# Side-chain replacements in a minibinder for a PemK/MazF toxin

The target was a PemK/MazF family toxin of a type II toxin-antitoxin system from Halobacteria.

Target sequence: MEAYARGDVVWHPAPFRDGGRPYIILSDDQHPFYGEEYMVAGVTTTGRDRAIELTPERWAEGGAPKRSWASPWYILTLKHATITDRLGQLTPTATDQIAQEITQLIGVDSR

Starting binder: NEDEDDFFFDAADFREWKAFNRLVGPLLRLFIRKYPDASQEERDFMYRVIQRAARINPDYEVVRRRADRVVRRRMAQ

Co-folded model of the target and the binder:
Amino acid sequence: MEAYARGDVVWHPAPFRDGGRPYIILSDDQHPFYGEEYMVAGVTTTGRDRAIELTPERWAEGGAPKRSWASPWYILTLKHATITDRLGQLTPTATDQIAQEITQLIGVDSR
Amino acid sequence: NEDEDDFFFDAADFREWKAFNRLVGPLLRLFIRKYPDASQEERDFMYRVIQRAARINPDYEVVRRRADRVVRRRMAQ
Repeated sequence: MEAYARGDVVWHPAPFRDGGRPYIILSDDQHPFYGEEYMVAGVTTTGRDRAIELTPERWAEGGAPKRSWASPWYILTLKHATITDRLGQLTPTATDQIAQEITQLIGVDSR
Repeated sequence: NEDEDDFFFDAADFREWKAFNRLVGPLLRLFIRKYPDASQEERDFMYRVIQRAARINPDYEVVRRRADRVVRRRMAQ
């Protein structure tokens, strides 16, 4: 079983609709259920404050056909079995930027 | 608040996304073979040109011709 890598952009079909949602894999083999579950951030077509645009230089493999943003406030866990396609992969730098924004929104004690 | 439509990509969007990425990989490999001595900076340029052309029209020959024109000019400098 091949696990998705950190930075992979994957497709998750919507139930009862002909379409779905793309997600960015944020976790790696440090996750206790890696290969079975993934921590992910959602991708949108609306550029809201603090969203990170997936510009061409942010892709290591592939790209987005229209302007798209990572939404650091839309985070969840996906099961491997619910993901149907790998669309491409972001650079490590872009993935780290998304992760950093998530930590700022969740908050950590940095004192 | 984000609503559900902000995150929803319909079947046409999904097909477009898949078609876009099926063009970008093979075309980048084609240009890398054409310019085997290209620097990393030049390869990054090829990649950006291919992505931009594919975003405008995701047809293989249209993208190839548009990207080739731009890349050839840059590599001649």

All structures and binding outcomes described here were computed, and none was measured.

## Mutant 1: F to H at position 20

In the starting binder, F20 of helix 1 lay against target G63, A64 and P65. For its replacement by H, predicted binding was lower, so the starting binder remained the template, the best design so far and the basis of the next mutant. The mutant could not be placed reliably on the target. A smaller, more polar ring probably suited this stretch of loop less well.

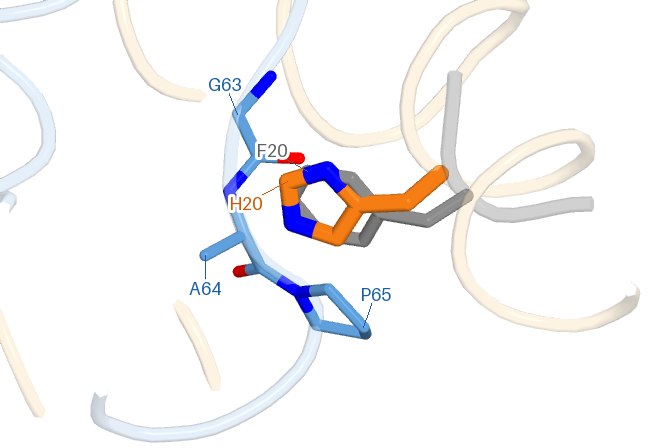
F to H at position 20, with the old side chain in gray, the new one in orange and target G63, A64 and P65 in blue. In every panel, a dashed line is a polar contact in that particular model; the text goes by what most predictions agree on, which may be fewer bonds.

## Mutant 2: D to P at position 6

Binder loop residue D6 touched target T44 and T46, hydrogen-bonded to T45 and T46, and formed a salt bridge with target R48. Should P be adopted, the prediction ran, the target would be held more tightly, and this mutant became the template.

P6 only grazed target T44 and T45. Elsewhere, binder D5 gained a salt bridge with target R21, and binder F8 and R48 reached target G20 and P56, respectively. Proline restricts the backbone and may have set the loop in a shape that served its neighbors.

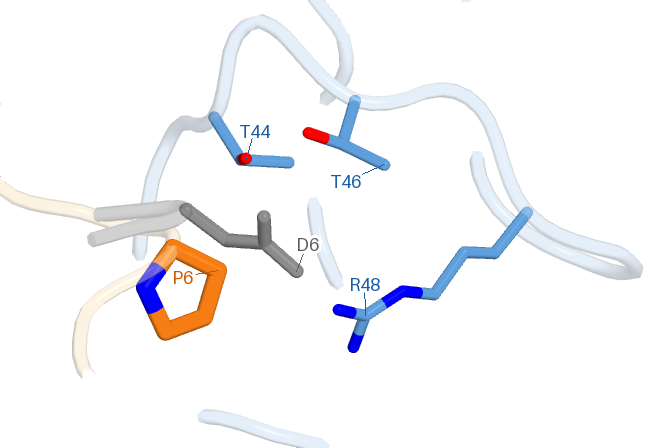
D to P at position 6, with target T44, T46 and R48.

## Mutant 3: R to K at position 55

R55, in binder helix 2, hydrogen-bonded to the backbone of target A64 and rested on P65. When K was substituted, contact with the target was predicted to weaken, and the template was kept. K55 found no lasting partner, and binder R48 left target P56. Since the charge was conserved, arginine's reach and its hydrogen-bonding guanidinium group probably mattered.

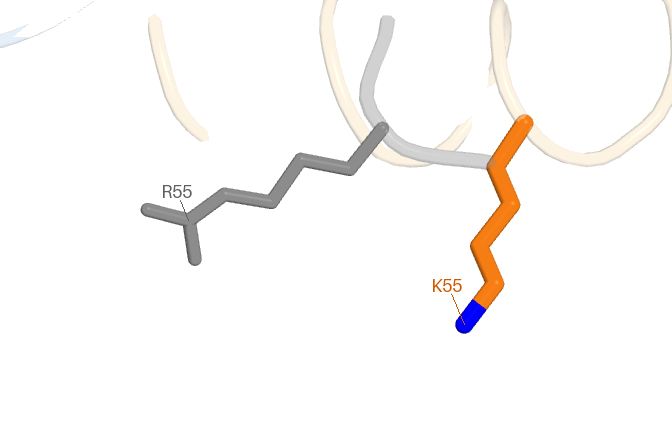
R to K at position 55, with the old binder laid onto the new pose and no target residue near enough to be drawn.

## Mutant 4: F to M at position 8

F8, in the binder loop, covered target R17, G19 and G20. For the replacement by M, computed binding was lower, and F8 stayed. M8 merely brushed target R17, R21 and T45, while binder D5 lost its salt bridge and binder F7 lost target G42 and V43. A flat ring may have steadied the loop better than a flexible chain could.

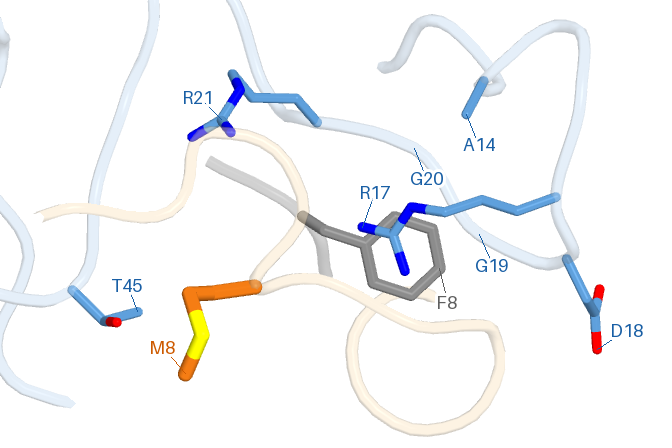
F to M at position 8, with target A14, R17 to R21, and T45.

## Mutant 5: F to N at position 14

F14, in binder helix 1, sat against target W11, D85 and L87. Were N adopted, the target was expected to be held more weakly, so the template stood. No dependable model of the complex emerged. A small polar amide was presumably a poor partner for the tryptophan and leucine.

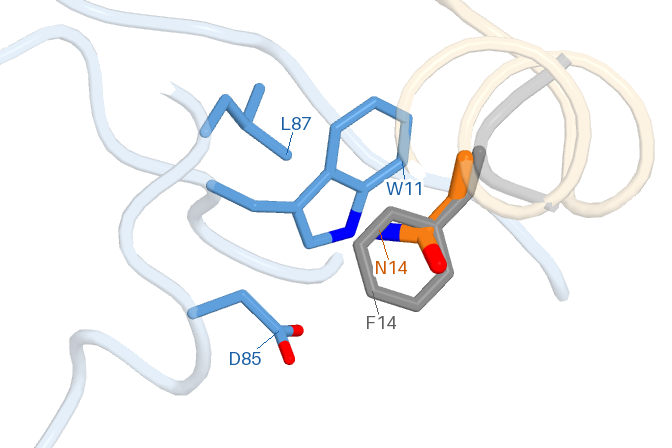
F to N at position 14, with target W11, D85 and L87.

## Mutant 6: D to H at position 13

D13, in binder helix 1, formed a salt bridge with target K66. When H was introduced, predicted binding persisted about unchanged, and the template kept D13. H13 packed against K66 instead, and binder F8 and W17 picked up target A14 and V9, respectively. Either the salt bridge contributed little or the new packing offset its loss.

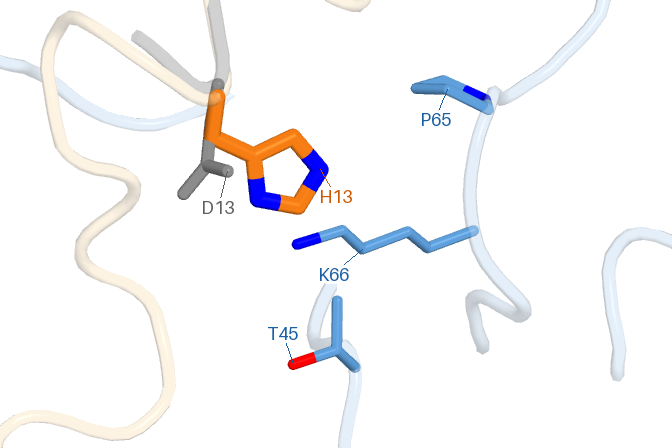
D to H at position 13, with target T45, P65 and K66.

## Mutant 7: Y to R at position 47

Y47, in binder helix 2, touched target W59 and hydrogen-bonded to the backbone of G62. For R at this position, modelled binding was lower, and the replacement was dropped. The mutant's placement was too uncertain for contacts to be assigned. The site may have preferred a ring bearing a polar group to a long, charged chain.

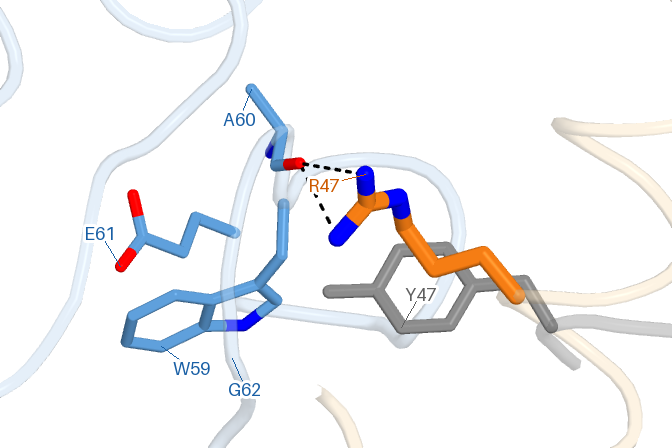
Y to R at position 47, with target W59, A60, E61 and G62.

## Mutant 8: F to V at position 14

Binder F14, the partner of target W11, D85 and L87, was next replaced by V. Should this replacement be adopted, the calculation indicated, the target would be held more weakly, so F14 remained. As with N, no reliable bound arrangement was found. Hydrophobicity alone was apparently insufficient: valine is short, and its branching near the backbone is unfavorable in helices.

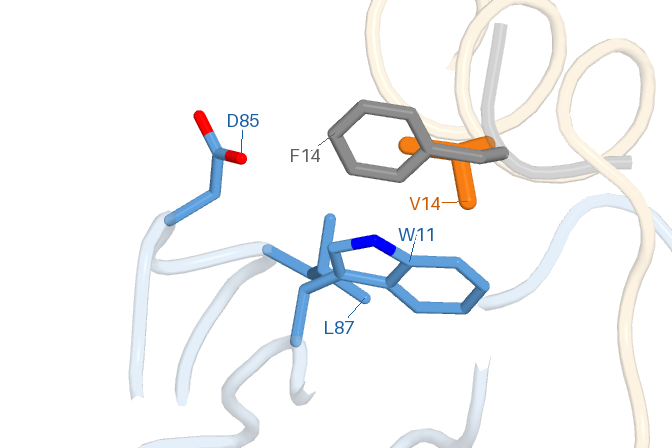
F to V at position 14, with target W11, D85 and L87.

## Mutant 9: R to V at position 48

Binder R48, in helix 2, leaned on target P56. When V took its place, contact with the target was predicted to strengthen greatly. This mutant, which also carried P6, became the template.

V48 packed against target P56 and E57. Binder Q51 gained a hydrogen bond to the backbone of target P56, and binder W17 and V24 gained packing with target G63 and G62, respectively. A compact nonpolar side chain probably fitted the proline ring and let both helices settle against the target.

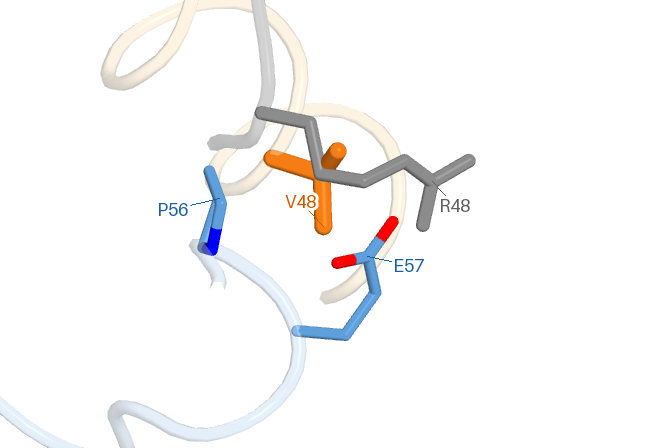
R to V at position 48, with target P56 and E57.

## Mutant 10: F to M at position 20

Binder F20 still lay on target G63, A64 and P65. For the replacement by M, predicted binding was far lower, and F20 was retained. M20 touched the same residues, but binder W17 and N21 lost their hydrogen bonds to the backbone of target G63. Together with mutant 1, this suggested that a rigid, nonpolar ring supported the bonding around it.

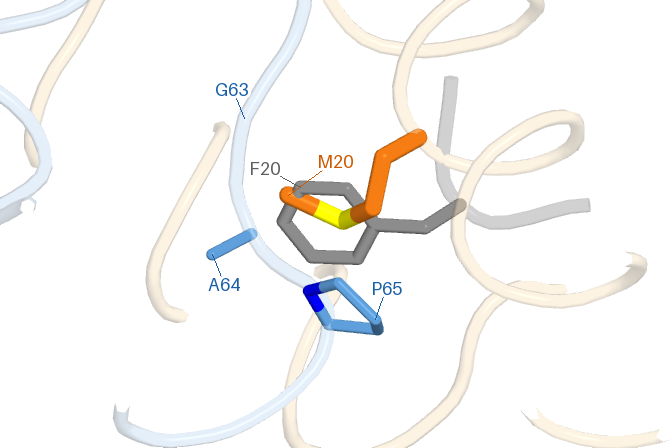
F to M at position 20, with target G63, A64 and P65.

## Mutant 11: F to W at position 7

Binder loop residue F7 nestled among target R21, G42, V43, T44, S71 and Y74. Were W adopted, the target was expected to be held far more weakly, so the template was unchanged.

W7 kept those partners and added a backbone hydrogen bond to target R21. Despite other gains nearby, binder F8 lost its packing with target G20, binder A11 its packing with target D18, and binder W17 its bond to target G63. The larger ring may have fitted only by displacing other parts of the binder.

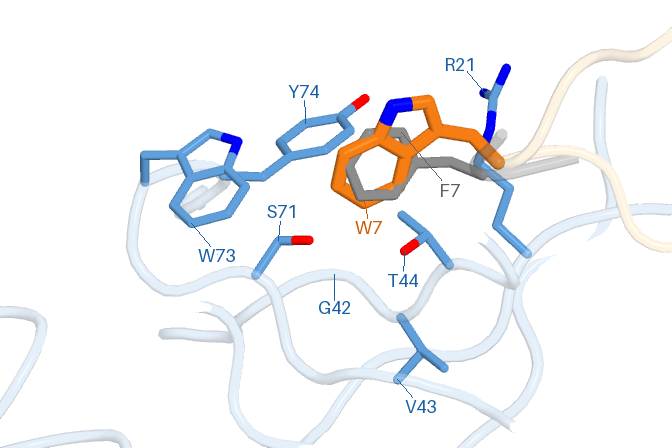
F to W at position 7, with target R21, G42, V43, T44, S71, W73 and Y74.

## Mutant 12: R to E at position 55

In this template, binder R55 hydrogen-bonded to the backbone of target L54 and A64 and touched P56. When the charge was reversed with E, contact was predicted to weaken sharply, and R55 stayed. The complex could not be modelled with confidence. Glutamate cannot donate hydrogen bonds to backbone carbonyls, so this result, like that for K, pointed to a need for the guanidinium group.

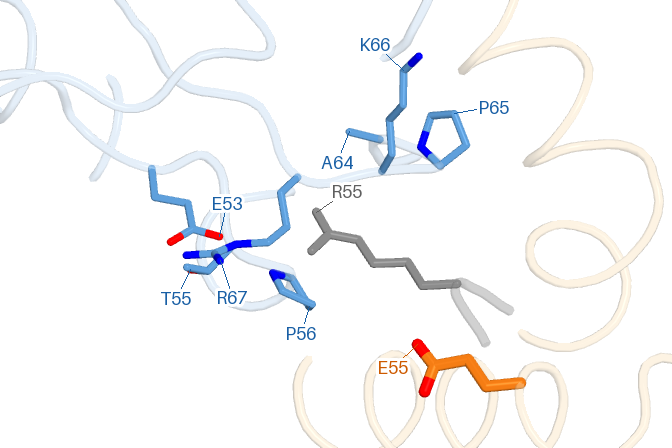
R to E at position 55, with the mutant laid onto the template's pose beside target E53, T55, P56 and A64 to R67.

## Mutant 13: N to L at position 21

N21, in binder helix 1, touched target G62 and hydrogen-bonded to the backbone of G63 and L87. For the replacement by L, computed binding was much lower, and N21 was kept. L21 rested on target E61 and L87, while binder W17 lost target P22 and its bond to G63. Leucine, similar in size but nonpolar, apparently offered too little packing to repay the lost hydrogen bonds.

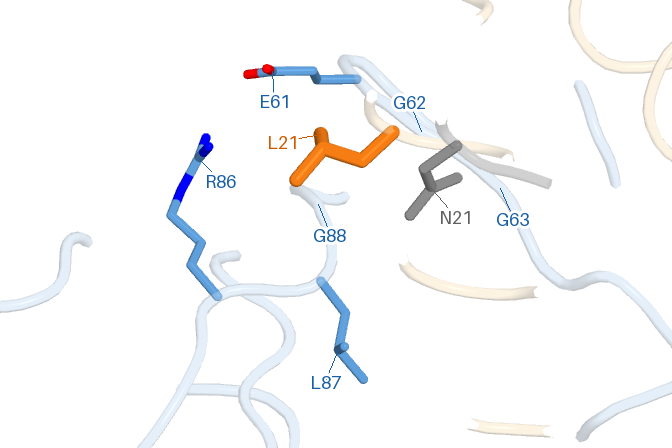
N to L at position 21, with target E61 to G63 and R86 to G88.

## Mutant 14: P to L at position 6

Binder P6 now made a backbone hydrogen bond to target T44. Should L be adopted, the model indicated, the target would be held more weakly, so P6 remained. L6 had no consistent contact, and binder D5 lost its salt bridge with target R21, although binder E16 gained one with target K66. This again suggested that proline's value lay in shaping the loop.

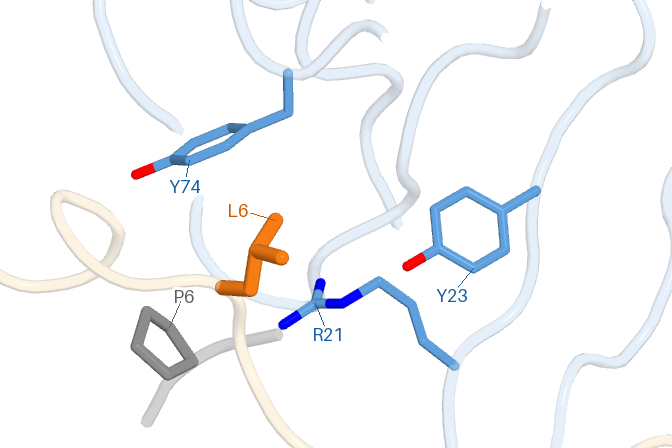
P to L at position 6, with the old binder laid onto the new pose near target R21, Y23 and Y74.

## Mutant 15: Y to H at position 47

Binder Y47 now lay against target E61 and G62 and hydrogen-bonded to the G62 backbone. When H was substituted, contact with the target was predicted to strengthen, and the mutant became the template.

H47 kept the bond to target G62, added one to the backbone of W59, and packed along W59, A60 and E61. Binder E16 also gained a salt bridge with target K66. The compact ring probably presented its nitrogens to this backbone better than tyrosine or arginine could present their polar groups.

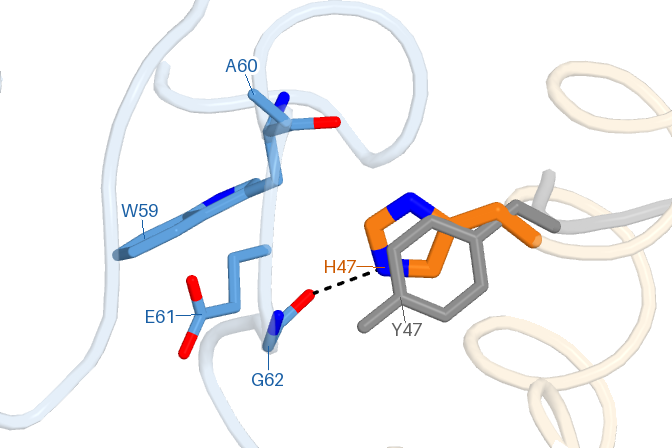
Y to H at position 47, with target W59, A60, E61 and G62.

## Mutant 16: F to L at position 14

Binder F14 still contacted target W11, D85 and L87. For the replacement by L, predicted binding was roughly steady, and the template kept F14. L14 touched only target W11, while binder K18 gained a salt bridge with target D85. Longer than valine and less polar than asparagine, leucine seemed to cover the tryptophan adequately, perhaps helped by the new salt bridge.

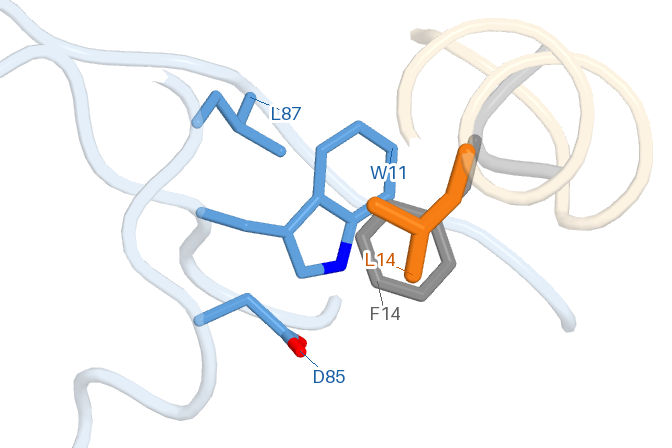
F to L at position 14, with target W11, D85 and L87.

## Mutant 17: N to F at position 21

Binder N21 still touched target G62 and bridged the backbone of G63 and L87. Were F adopted, the target was expected to be held about equally tightly, so N21 stayed. F21 spread over target E61, G62, L87 and G88. As with leucine, the amide's hydrogen bonds and the bond from binder W17 to target G63 were lost, but the broader ring may have compensated.

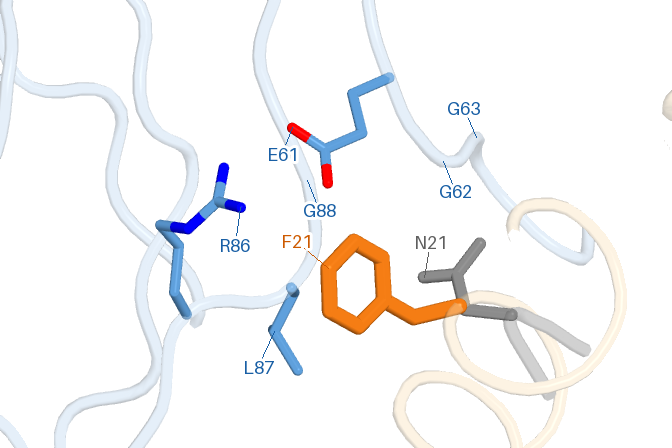
N to F at position 21, with target E61 to G63 and R86 to G88.

## The final design and the target's preferences

The best design was mutant 15, which combined D to P at position 6, R to V at position 48 and Y to H at position 47. Its predicted binding was far better than that of the starting binder, and its interface was modelled with confidence.

Final binder: NEDEDPFFFDAADFREWKAFNRLVGPLLRLFIRKYPDASQEERDFMHVVIQRAARINPDYEVVRRRADRVVRRRMAQ

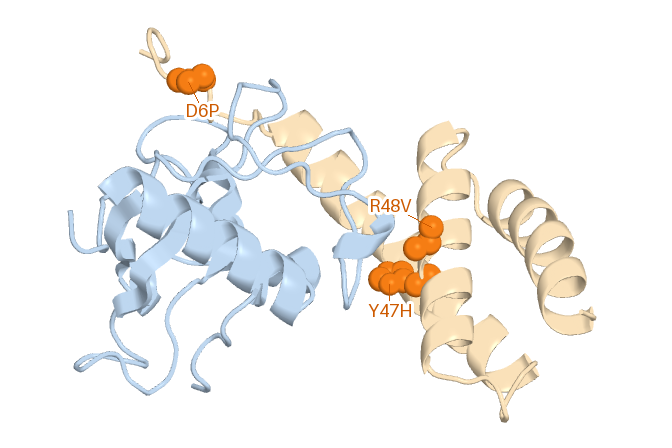
The whole final complex, with the target in pale blue, the binder in pale orange and the side chains that differ from the start as orange spheres.

In the binder loop, the predictions favored proline at position 6 and phenylalanine at 7 and 8. Binder F9 and A11 paired with the target backbone at G20 and D18, and binder D5 formed salt bridges with target R17 and R21, but these positions were not varied.

In helix 1, they favored a large hydrophobic residue, F or L, at position 14 against target W11, and phenylalanine at 20 over target G63 to P65. Position 21 accepted a hydrogen-bonding amide or a broad aromatic ring. Binder W17, also never varied, packed extensively among target P22, W59, A64, P65 and L87.

In helix 2, they favored histidine at 47 and arginine at 55 for bonding to the target backbone, with a compact valine at 48 against target P56. Across the binder, the predictions argued against D or L at position 6, a larger ring at 7, flexible methionine at 8 or 20, the short N or V at 14, H at 20, L at 21, R at 47 or 48, and K or E at 55.